# Side-chain chemistry at an antibody interface with a plant C2 domain

A surface of mixed charge poses a difficult problem for a binder, since each polar group taken out of water needs a suitable new partner. The site considered here, on a C2 domain of *Arabidopsis thaliana* Multiple C2 domain and transmembrane region protein 6, spread acidic, basic and aromatic side chains across strands and loops. The binder was an antibody Fv. All structures were predicted, and every judgment of binding was computed from them rather than measured.

Target sequence: MNKLVVEIVDASDLMPKDGQGSASPFVEVEFDEQRQRTQTRFKDLNPQWNEKLVFNVGDLKRLNNKTVDVTVYDDRRDNQPGKFLGRVKIAGAVVPLSESESGVQRYPLDK

Starting Fv: VH: QITLKESGPTLVKPTQTLTLTCTFSGFSLDENYDNVSWIRQPPGKALEWLALIKSDDKKKNNPSLKSRLTVTKDTSKNQVVLTMTNMDPVDTATYYCARTDFSGSLDYWGQGTLVTVSS VL: DIQMTQSPSSLSTSVGDRVTITCRASQGVLKSLAWYQQKPGKAPKLLIYEASNLQSGVASRFSGSGSGTDFTFTISSLQPEDVATYFCQQGQYYPQTFGQGTKLEIK

Modelled complex:
């Protein structure tokens, strides 16, 4: 089974959403009707996760028609109003097909 | 305390459209990680997941029913609405709404509402 | 769609016995597996999430284990109030899917 590995390294300069000048972010990644998430980094606008999320890729030809949807959320477990902090959609067509072609990239978050 | 409750008609004729409302309290679908799902259970049979709607307005429908289902939300009223077109007697079931947590689990359920589809 | 297959489909045993129910996924679902209890006329109740974590307020006699495709649900000492149907559910893939259920009775 082919695998897509998404490593969530860090984020910086996140917008405070908790009314206390901070946020508690985690990242959810969706690919091809699969979902995974990182752990929450409590009260950290410059979080480091260093987590690898591994997804199944069925047919490599169909990868070009898929997206990797990366969403940063503020974890509001107290039923307080919370916000998503931003998102990035990465086209499957630009995903490297080998580890030697992969690398760390930084993306601005869209609202 | 977290609660959910389904409301809508209990009897529907074949070909009609079913509209069910889930009213919940104790959480909101503003911009947090919580989701609301719709699930049904025909009498004596297995549970079937129908749809969910996320706080960021992303929606997922069961592809076996995708053309028949619409899910919407009204965050100011803490409501999620399921619309299901072209009802058939095989759609007779108890319909539930439930909160879906970040793990994909359904941690709080409504009591359910039985919808009977008959001519 | 991910097919979830439970075994056995029904089970009759005695108070105090250890109960084991298995769930197999047609593809790997990592640890995104939950167990539910459903009594007649009631909504399901979440017991175990993420394969092995006990939901708050659930008795400690309930447990779960496994990852990937093979999962086990255990009641360490069956009590009269545990008579119910038990379901597994995977949350890794959309659509989310449930096992067919295991009906547990006391003989």
């Amino acid at each position: 089974m082919n695998k897509l590995v998404v490593e969530i390294v860090d984020a910086s300069d996140l917008m405070p959403k908790d009314g206390q000048g901070s946020a508690s972010p985690f990242v959810e990644v969706e690919f091809d009707e699969q979902r995974q998430r990182t752990q929450t980094r409590f009260k950290d606008l410059n979080p480091q996760w260093n987590e690898k999320l591994v997804f199944n890729v069925g047919d490599l030809k169909r990868l070009n028609n898929k997206t990797v949807d990366v969403t940063v959320y503020d974890d509001r477990r107290d039923n307080q109003p919370g916000k998503f902090l931003g998102r990035v959609k990465i086209a499957g067509a630009v995903v490297p097909l080998s580890e030697s072609e992969s690398g760390v990239q930084r993306y601005p978050l869209d609202k | 305390q977290i609660t959910l409750k389904e409301s809508g008609p209990t009897l529907v004729k074949p070909t009609q459209t079913l509209t069910l409302t889930c009213t919940f309290s104790g959480f909101s679908l503003d911009e947090n990680y919580d989701n609301v799902s719709w699930i049904r259970q025909p009498p004596g049979k297995a549970l079937e997941w129908l749809a969910l709607i996320k706080s960021d307005d992303k929606k997922k429908n069961n592809p076996s029913l995708k053309s028949r289902l619409t899910v919407t939300k009204d965050t100011s009223k803490n409501q999620v609405v399921l619309t299901m077109t072209n009802m058939d007697p095989v759609d007779t079931a108890t319909y539930y709404c439930a909160r879906t947590d970040f793990s994909g689990s359904l941690d709080y359920w409504g009591q359910g509402t039985l919808v009977t589809v008959s001519s | 769609d991910i097919q979830m297959t439970q075994s056995p489909s029904s089970l009759s045993t005695s108070v105090g016995d250890r109960v084991t129910i298995t769930c197999r996924a047609s593809q790997g679902v990592l640890k995104s597996l939950a167990w539910y209890q459903q009594k007649p006329g009631k909504a399901p109740k979440l017991l175990i999430y993420e394969a092995s974590n006990l939901q708050s307020g659930v008795a400690s006699r309930f447990s779960g284990s496994g990852s990937g495709t093979d999962f086990t649900f255990t009641i360490s000492s069956l009590q009269p109030e545990d008579v119910a149907t038990y379901f597994c559910q995977q949350g890794q893939y959309y659509p989310q899917t449930f096992g067919q259920g295991t009906k547990l009775e006391i003989k």

Binder residues are marked HC (heavy chain) or LC (light chain), and unmarked residues belong to the target. Numbering is sequential along each chain. Each design was compared with the parent sequence, meaning the best obtained up to that point.

## The acidic patch and surrounding contacts

The first design combined HC K58R/LC Y94H. HC K58 had formed salt bridges with E30 and D69, while LC Y94 lay against E33 and R35 and shared a backbone hydrogen bond with E33. The predicted effect on binding was detrimental. No reliable pose emerged, so neither the bulkier cation nor the smaller ring could be singled out.

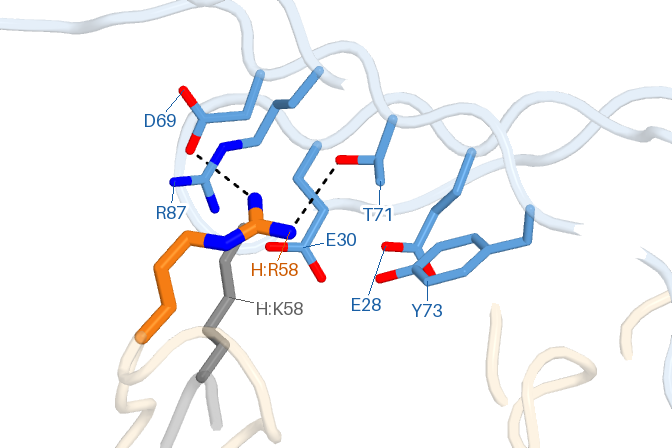
HC K58R near target E28, E30 and D69, with the old side chain in gray, the new in orange and target residues in blue. The close-ups each come from a single predicted structure, whose polar contacts are dashed; some don't hold up in repeat predictions, and the text doesn't count them.

HC F102W enlarged a CDR-H3 ring that rested on R77, in a residue whose backbone bonded to R35. With this substitution, the modelled complex was about as stable as before. Tryptophan kept the backbone bond and leaned on R37 instead, apparently trading one arginine contact for another. Phenylalanine was retained.

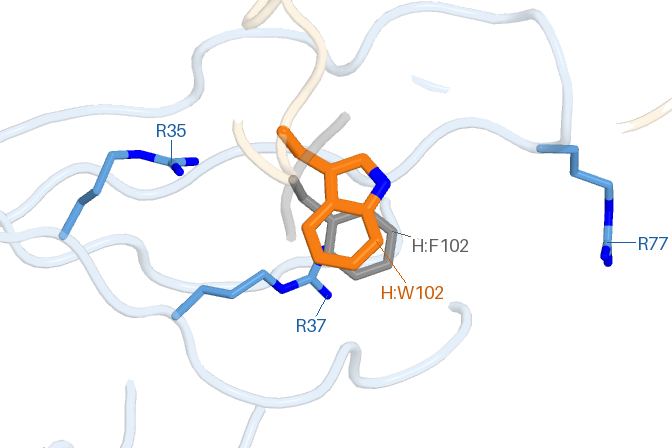
HC F102W with target R35, R37 and R77.

In CDR-H1, HC E31V replaced a glutamate that touched K83 and paired its backbone with that of F84. Carrying valine, the Fv was predicted to bind much like the parent sequence, which was kept. Valine found no lasting partner, suggesting that the glutamate's contacts contributed little in this background.

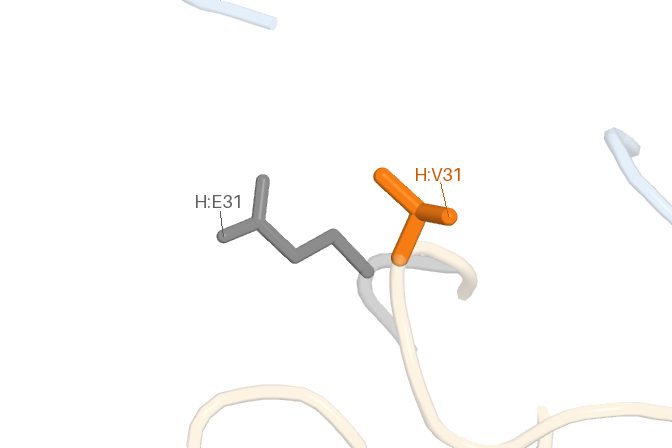
HC E31V, with the old binder laid onto the new pose and no target residue near enough to draw.

HC E31D/LC Y94L shortened the same glutamate and removed the ring that lay against E33 and R35. The pair made the Fv bind worse in the prediction, and its placement became uncertain. Both designs lacking LC Y94 had now declined, hinting at a need for tyrosine, although neither isolated that change.

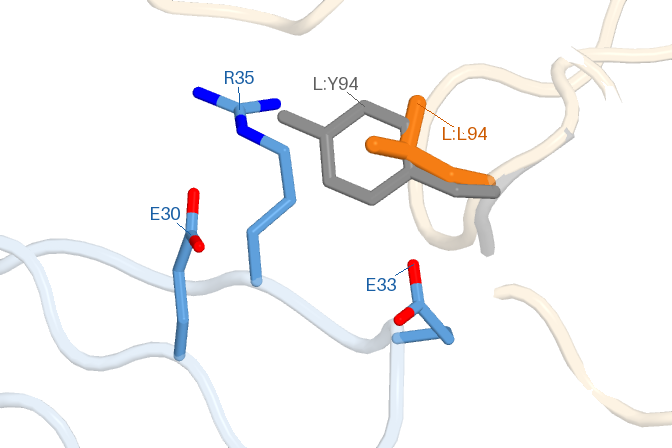
LC Y94L laid onto the earlier design's pose, beside target E30, E33 and R35.

HC K60H exchanged a CDR-H2 lysine that formed salt bridges with E30 and E33. Computed affinity showed a large improvement, and this design became the parent sequence. Histidine hydrogen-bonded to both glutamates. Its compact ring may have satisfied them at a lower cost in desolvation and lost flexibility than lysine.

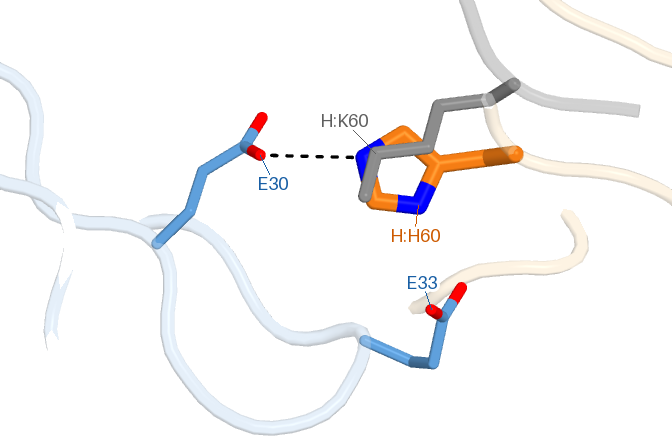
HC K60H with target E30 and E33.

Nearby, HC K54F replaced the lysine that bridged E28 and E30. The predicted effect was severely detrimental, and the Fv could not be placed with confidence. A phenyl ring offers neither charge nor hydrogen-bond donors, so it probably left these carboxylates poorly compensated.

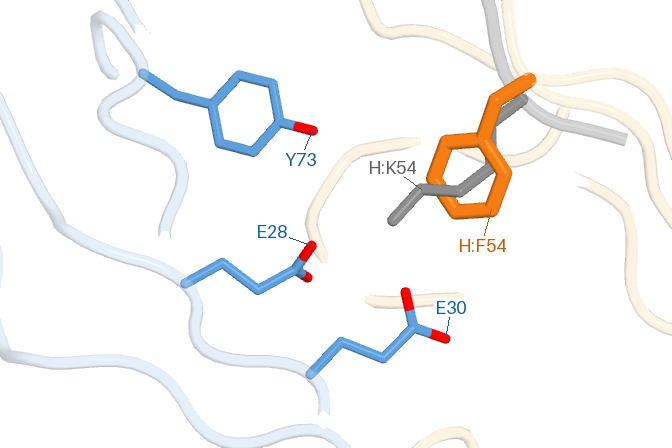
HC K54F with target E28, E30 and Y73.

## The strand around R35 and the neighbouring face

LC Q92L altered a CDR-L3 residue that lay against Q36 and made a main-chain hydrogen bond with R35. With leucine, the modelled complex was far less stable. Both local contacts survived, although LC Y93 lost its bond to N56 and HC N32 left K83. A neutral polar side chain may suit this position, but the local contacts did not explain so large a decline.

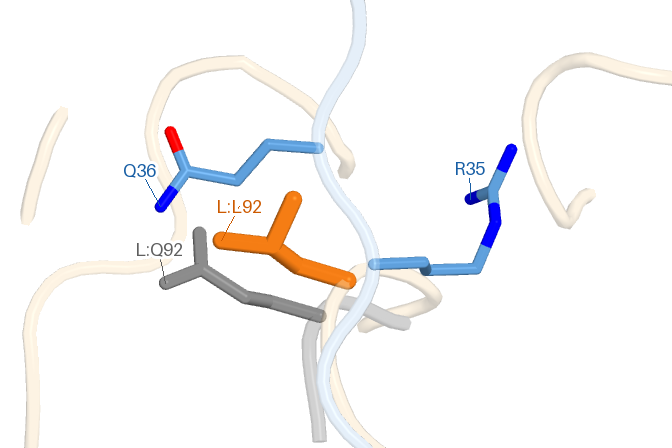
LC Q92L with target R35 and Q36.

HC Y33W/HC H60K changed a tyrosine resting on Y73 and F84, together with the histidine bonded to E30 and E33. This Fv was expected to be a weaker binder than the parent sequence. Of those partners, tryptophan kept only Y73 and lysine only E33. The result agreed with the earlier preference for histidine, leaving the tryptophan's own effect unresolved.

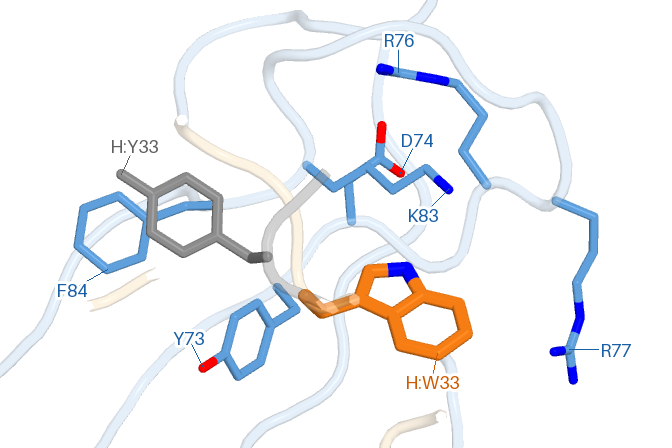
HC Y33W among target Y73, R76, R77, K83 and F84.

HC E31I/LC Q92L replaced the glutamate, whose backbone now paired with G82 and K83, and the glutamine beside R35 and Q36. Together they worsened predicted binding. Isoleucine only grazed F84, while leucine kept the backbone bond and touched both R35 and Q36. Since LC Q92L had been unfavorable alone, the decline could not be assigned to isoleucine.

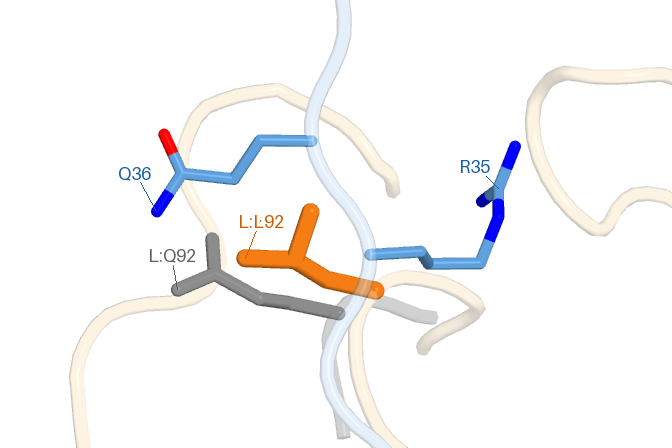
LC Q92L in the double substitution, beside target R35 and Q36.

HC F102P/LC Q92E removed an aromatic ring, by then seated on F26 and Y73, and gave the glutamine's position beside Q36 a negative charge. Computed affinity declined. Both backbone bonds to R35 persisted and proline touched Y73 and K83, but the ring's contact with F26 and the LC Y93 bond to N56 disappeared. Either the reduced aromatic packing or the added charge could have been responsible.

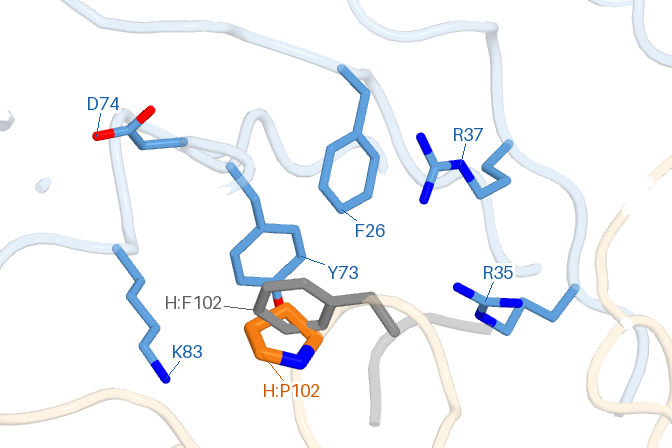
HC F102P with target F26, R35, Y73 and K83.

HC N32H/HC D56M replaced an asparagine touching K83 and an aspartate paired with R87. The predicted effect was neutral, and neither substitution was carried forward. Histidine bonded to the N79 backbone and lay along N79, Q80 and P81, while methionine settled against F84 and R87. These contacts may have offset the lost salt bridge.

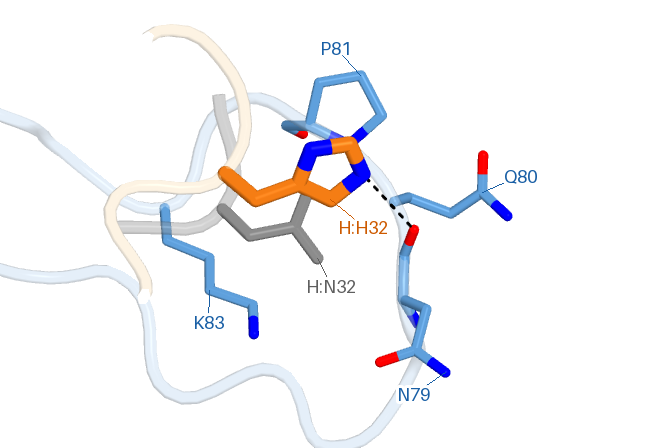
HC N32H with target N79, Q80, P81 and K83.

HC K54D/HC D56P changed the lysine bridging E28 and E30 and the aspartate bridging to R87. The complex was predicted to be far less stable, with no dependable pose. Aspartate was probably repelled by the glutamates, consistent with the need for a cation suggested by HC K54F, though proline may also have distorted the loop.

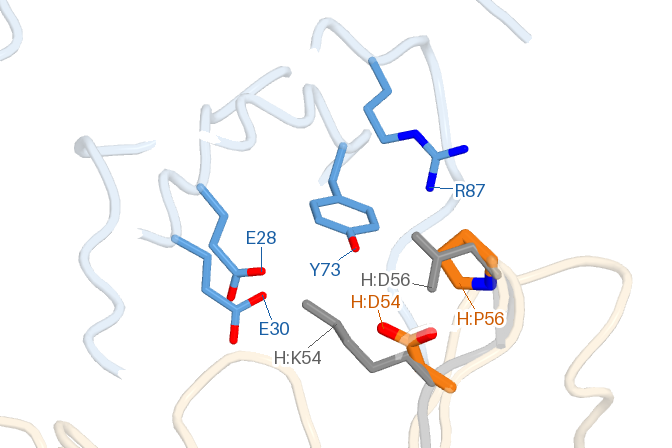
HC K54D/HC D56P with target E28, E30, Y73 and R87.

## The base of CDR-H3 and the light-chain loops

HC R99T shortened an arginine that had no persistent contact with the target. Carrying threonine, the Fv was predicted to be a weaker binder. Threonine also lacked a partner, while HC N32 lost K83 and HC Y33 lost Y73, suggesting an indirect effect on the seating of CDR-H1.

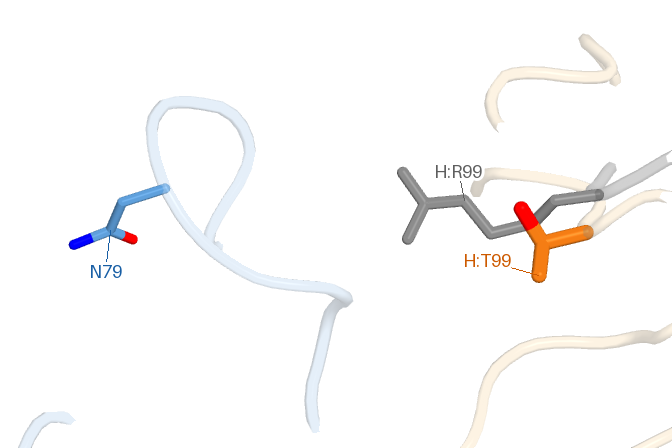
HC R99T near target N79.

HC R99G/LC G91S removed that arginine's side chain and added a hydroxyl-bearing one to a glycine whose backbone bonded to R35. The pair improved predicted binding and entered the parent sequence. Serine kept the backbone bond and added a side-chain bond to R35, while HC G99 stayed clear of the target. The pose shifted, bringing HC I2 to Q80, HC F27 to P81 and HC S55 to R87. The serine bond or the new pose may have outweighed the same CDR-H1 losses seen with threonine.

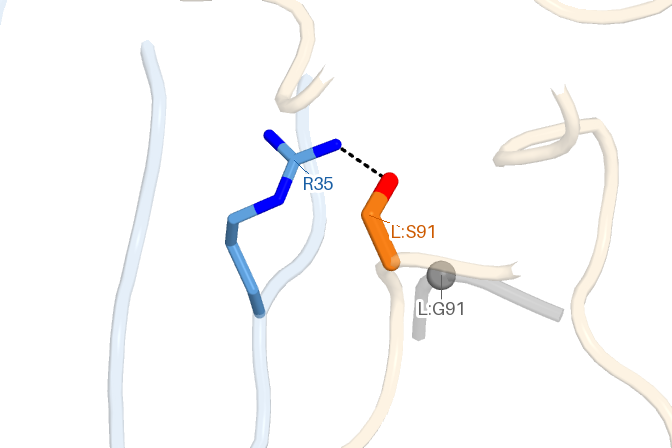
LC G91S with target R35.

HC G99R/LC K31N restored the arginine and replaced a CDR-L1 lysine; neither outgoing residue had engaged the target consistently. The modelled complex was more stable, and both substitutions were kept. Arginine hydrogen-bonded to N79, whereas LC N31 found no regular partner. The pose shifted again, giving up the contacts brought by the previous shift as the HC E31 backbone paired with G82, K83 and F84. Better seating on this loop, or less positive charge on the light chain, might explain the gain.

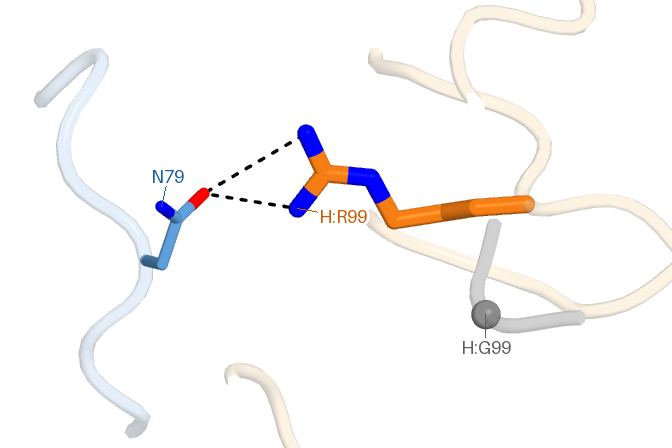
HC G99R with target N79.

## The interface as a whole

The best design carried HC K60H/LC K31N/LC G91S. It was predicted to bind far better than the starting Fv, and its interface was modelled with confidence. LC S91 retained only its backbone bond to R35, so the role of its hydroxyl remained uncertain.

Final Fv: VH: QITLKESGPTLVKPTQTLTLTCTFSGFSLDENYDNVSWIRQPPGKALEWLALIKSDDKKHNNPSLKSRLTVTKDTSKNQVVLTMTNMDPVDTATYYCARTDFSGSLDYWGQGTLVTVSS VL: DIQMTQSPSSLSTSVGDRVTITCRASQGVLNSLAWYQQKPGKAPKLLIYEASNLQSGVASRFSGSGSGTDFTFTISSLQPEDVATYFCQQSQYYPQTFGQGTKLEIK

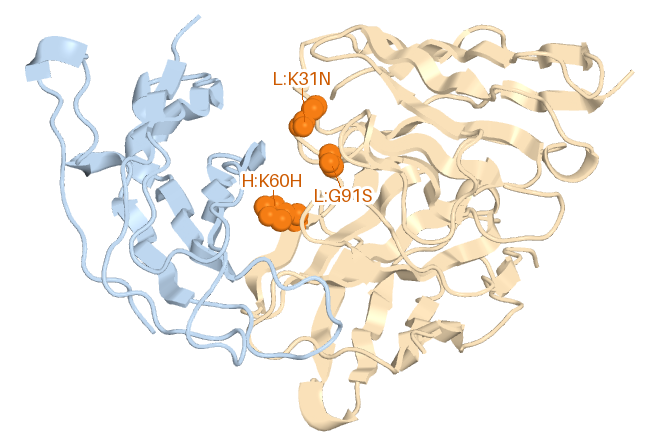
The final complex, with the target in pale blue, the binder in pale orange and side chains that differ from the start as orange spheres.

At the acidic patch of E28, E30, E33 and D69, the predictions favored lysine at HC 54 and histidine at HC 60, with weaker evidence for lysine at HC 58. Along the stretch from E33 to Q36, they favored backbone hydrogen bonding by CDR-L3, with glutamine at LC 92 and, less certainly, serine at LC 91 and tyrosine at LC 94. Aromatic residues at HC 33 and HC 102 covered F26 and its neighbours, and arginine at HC 99 reached N79 in a design that also had asparagine at LC 31. HC 31, HC 32 and HC 56 tolerated some variation. The predictions argued most clearly against an aromatic or acidic residue at HC 54, leucine at LC 92, lysine at HC 60 and threonine at HC 99.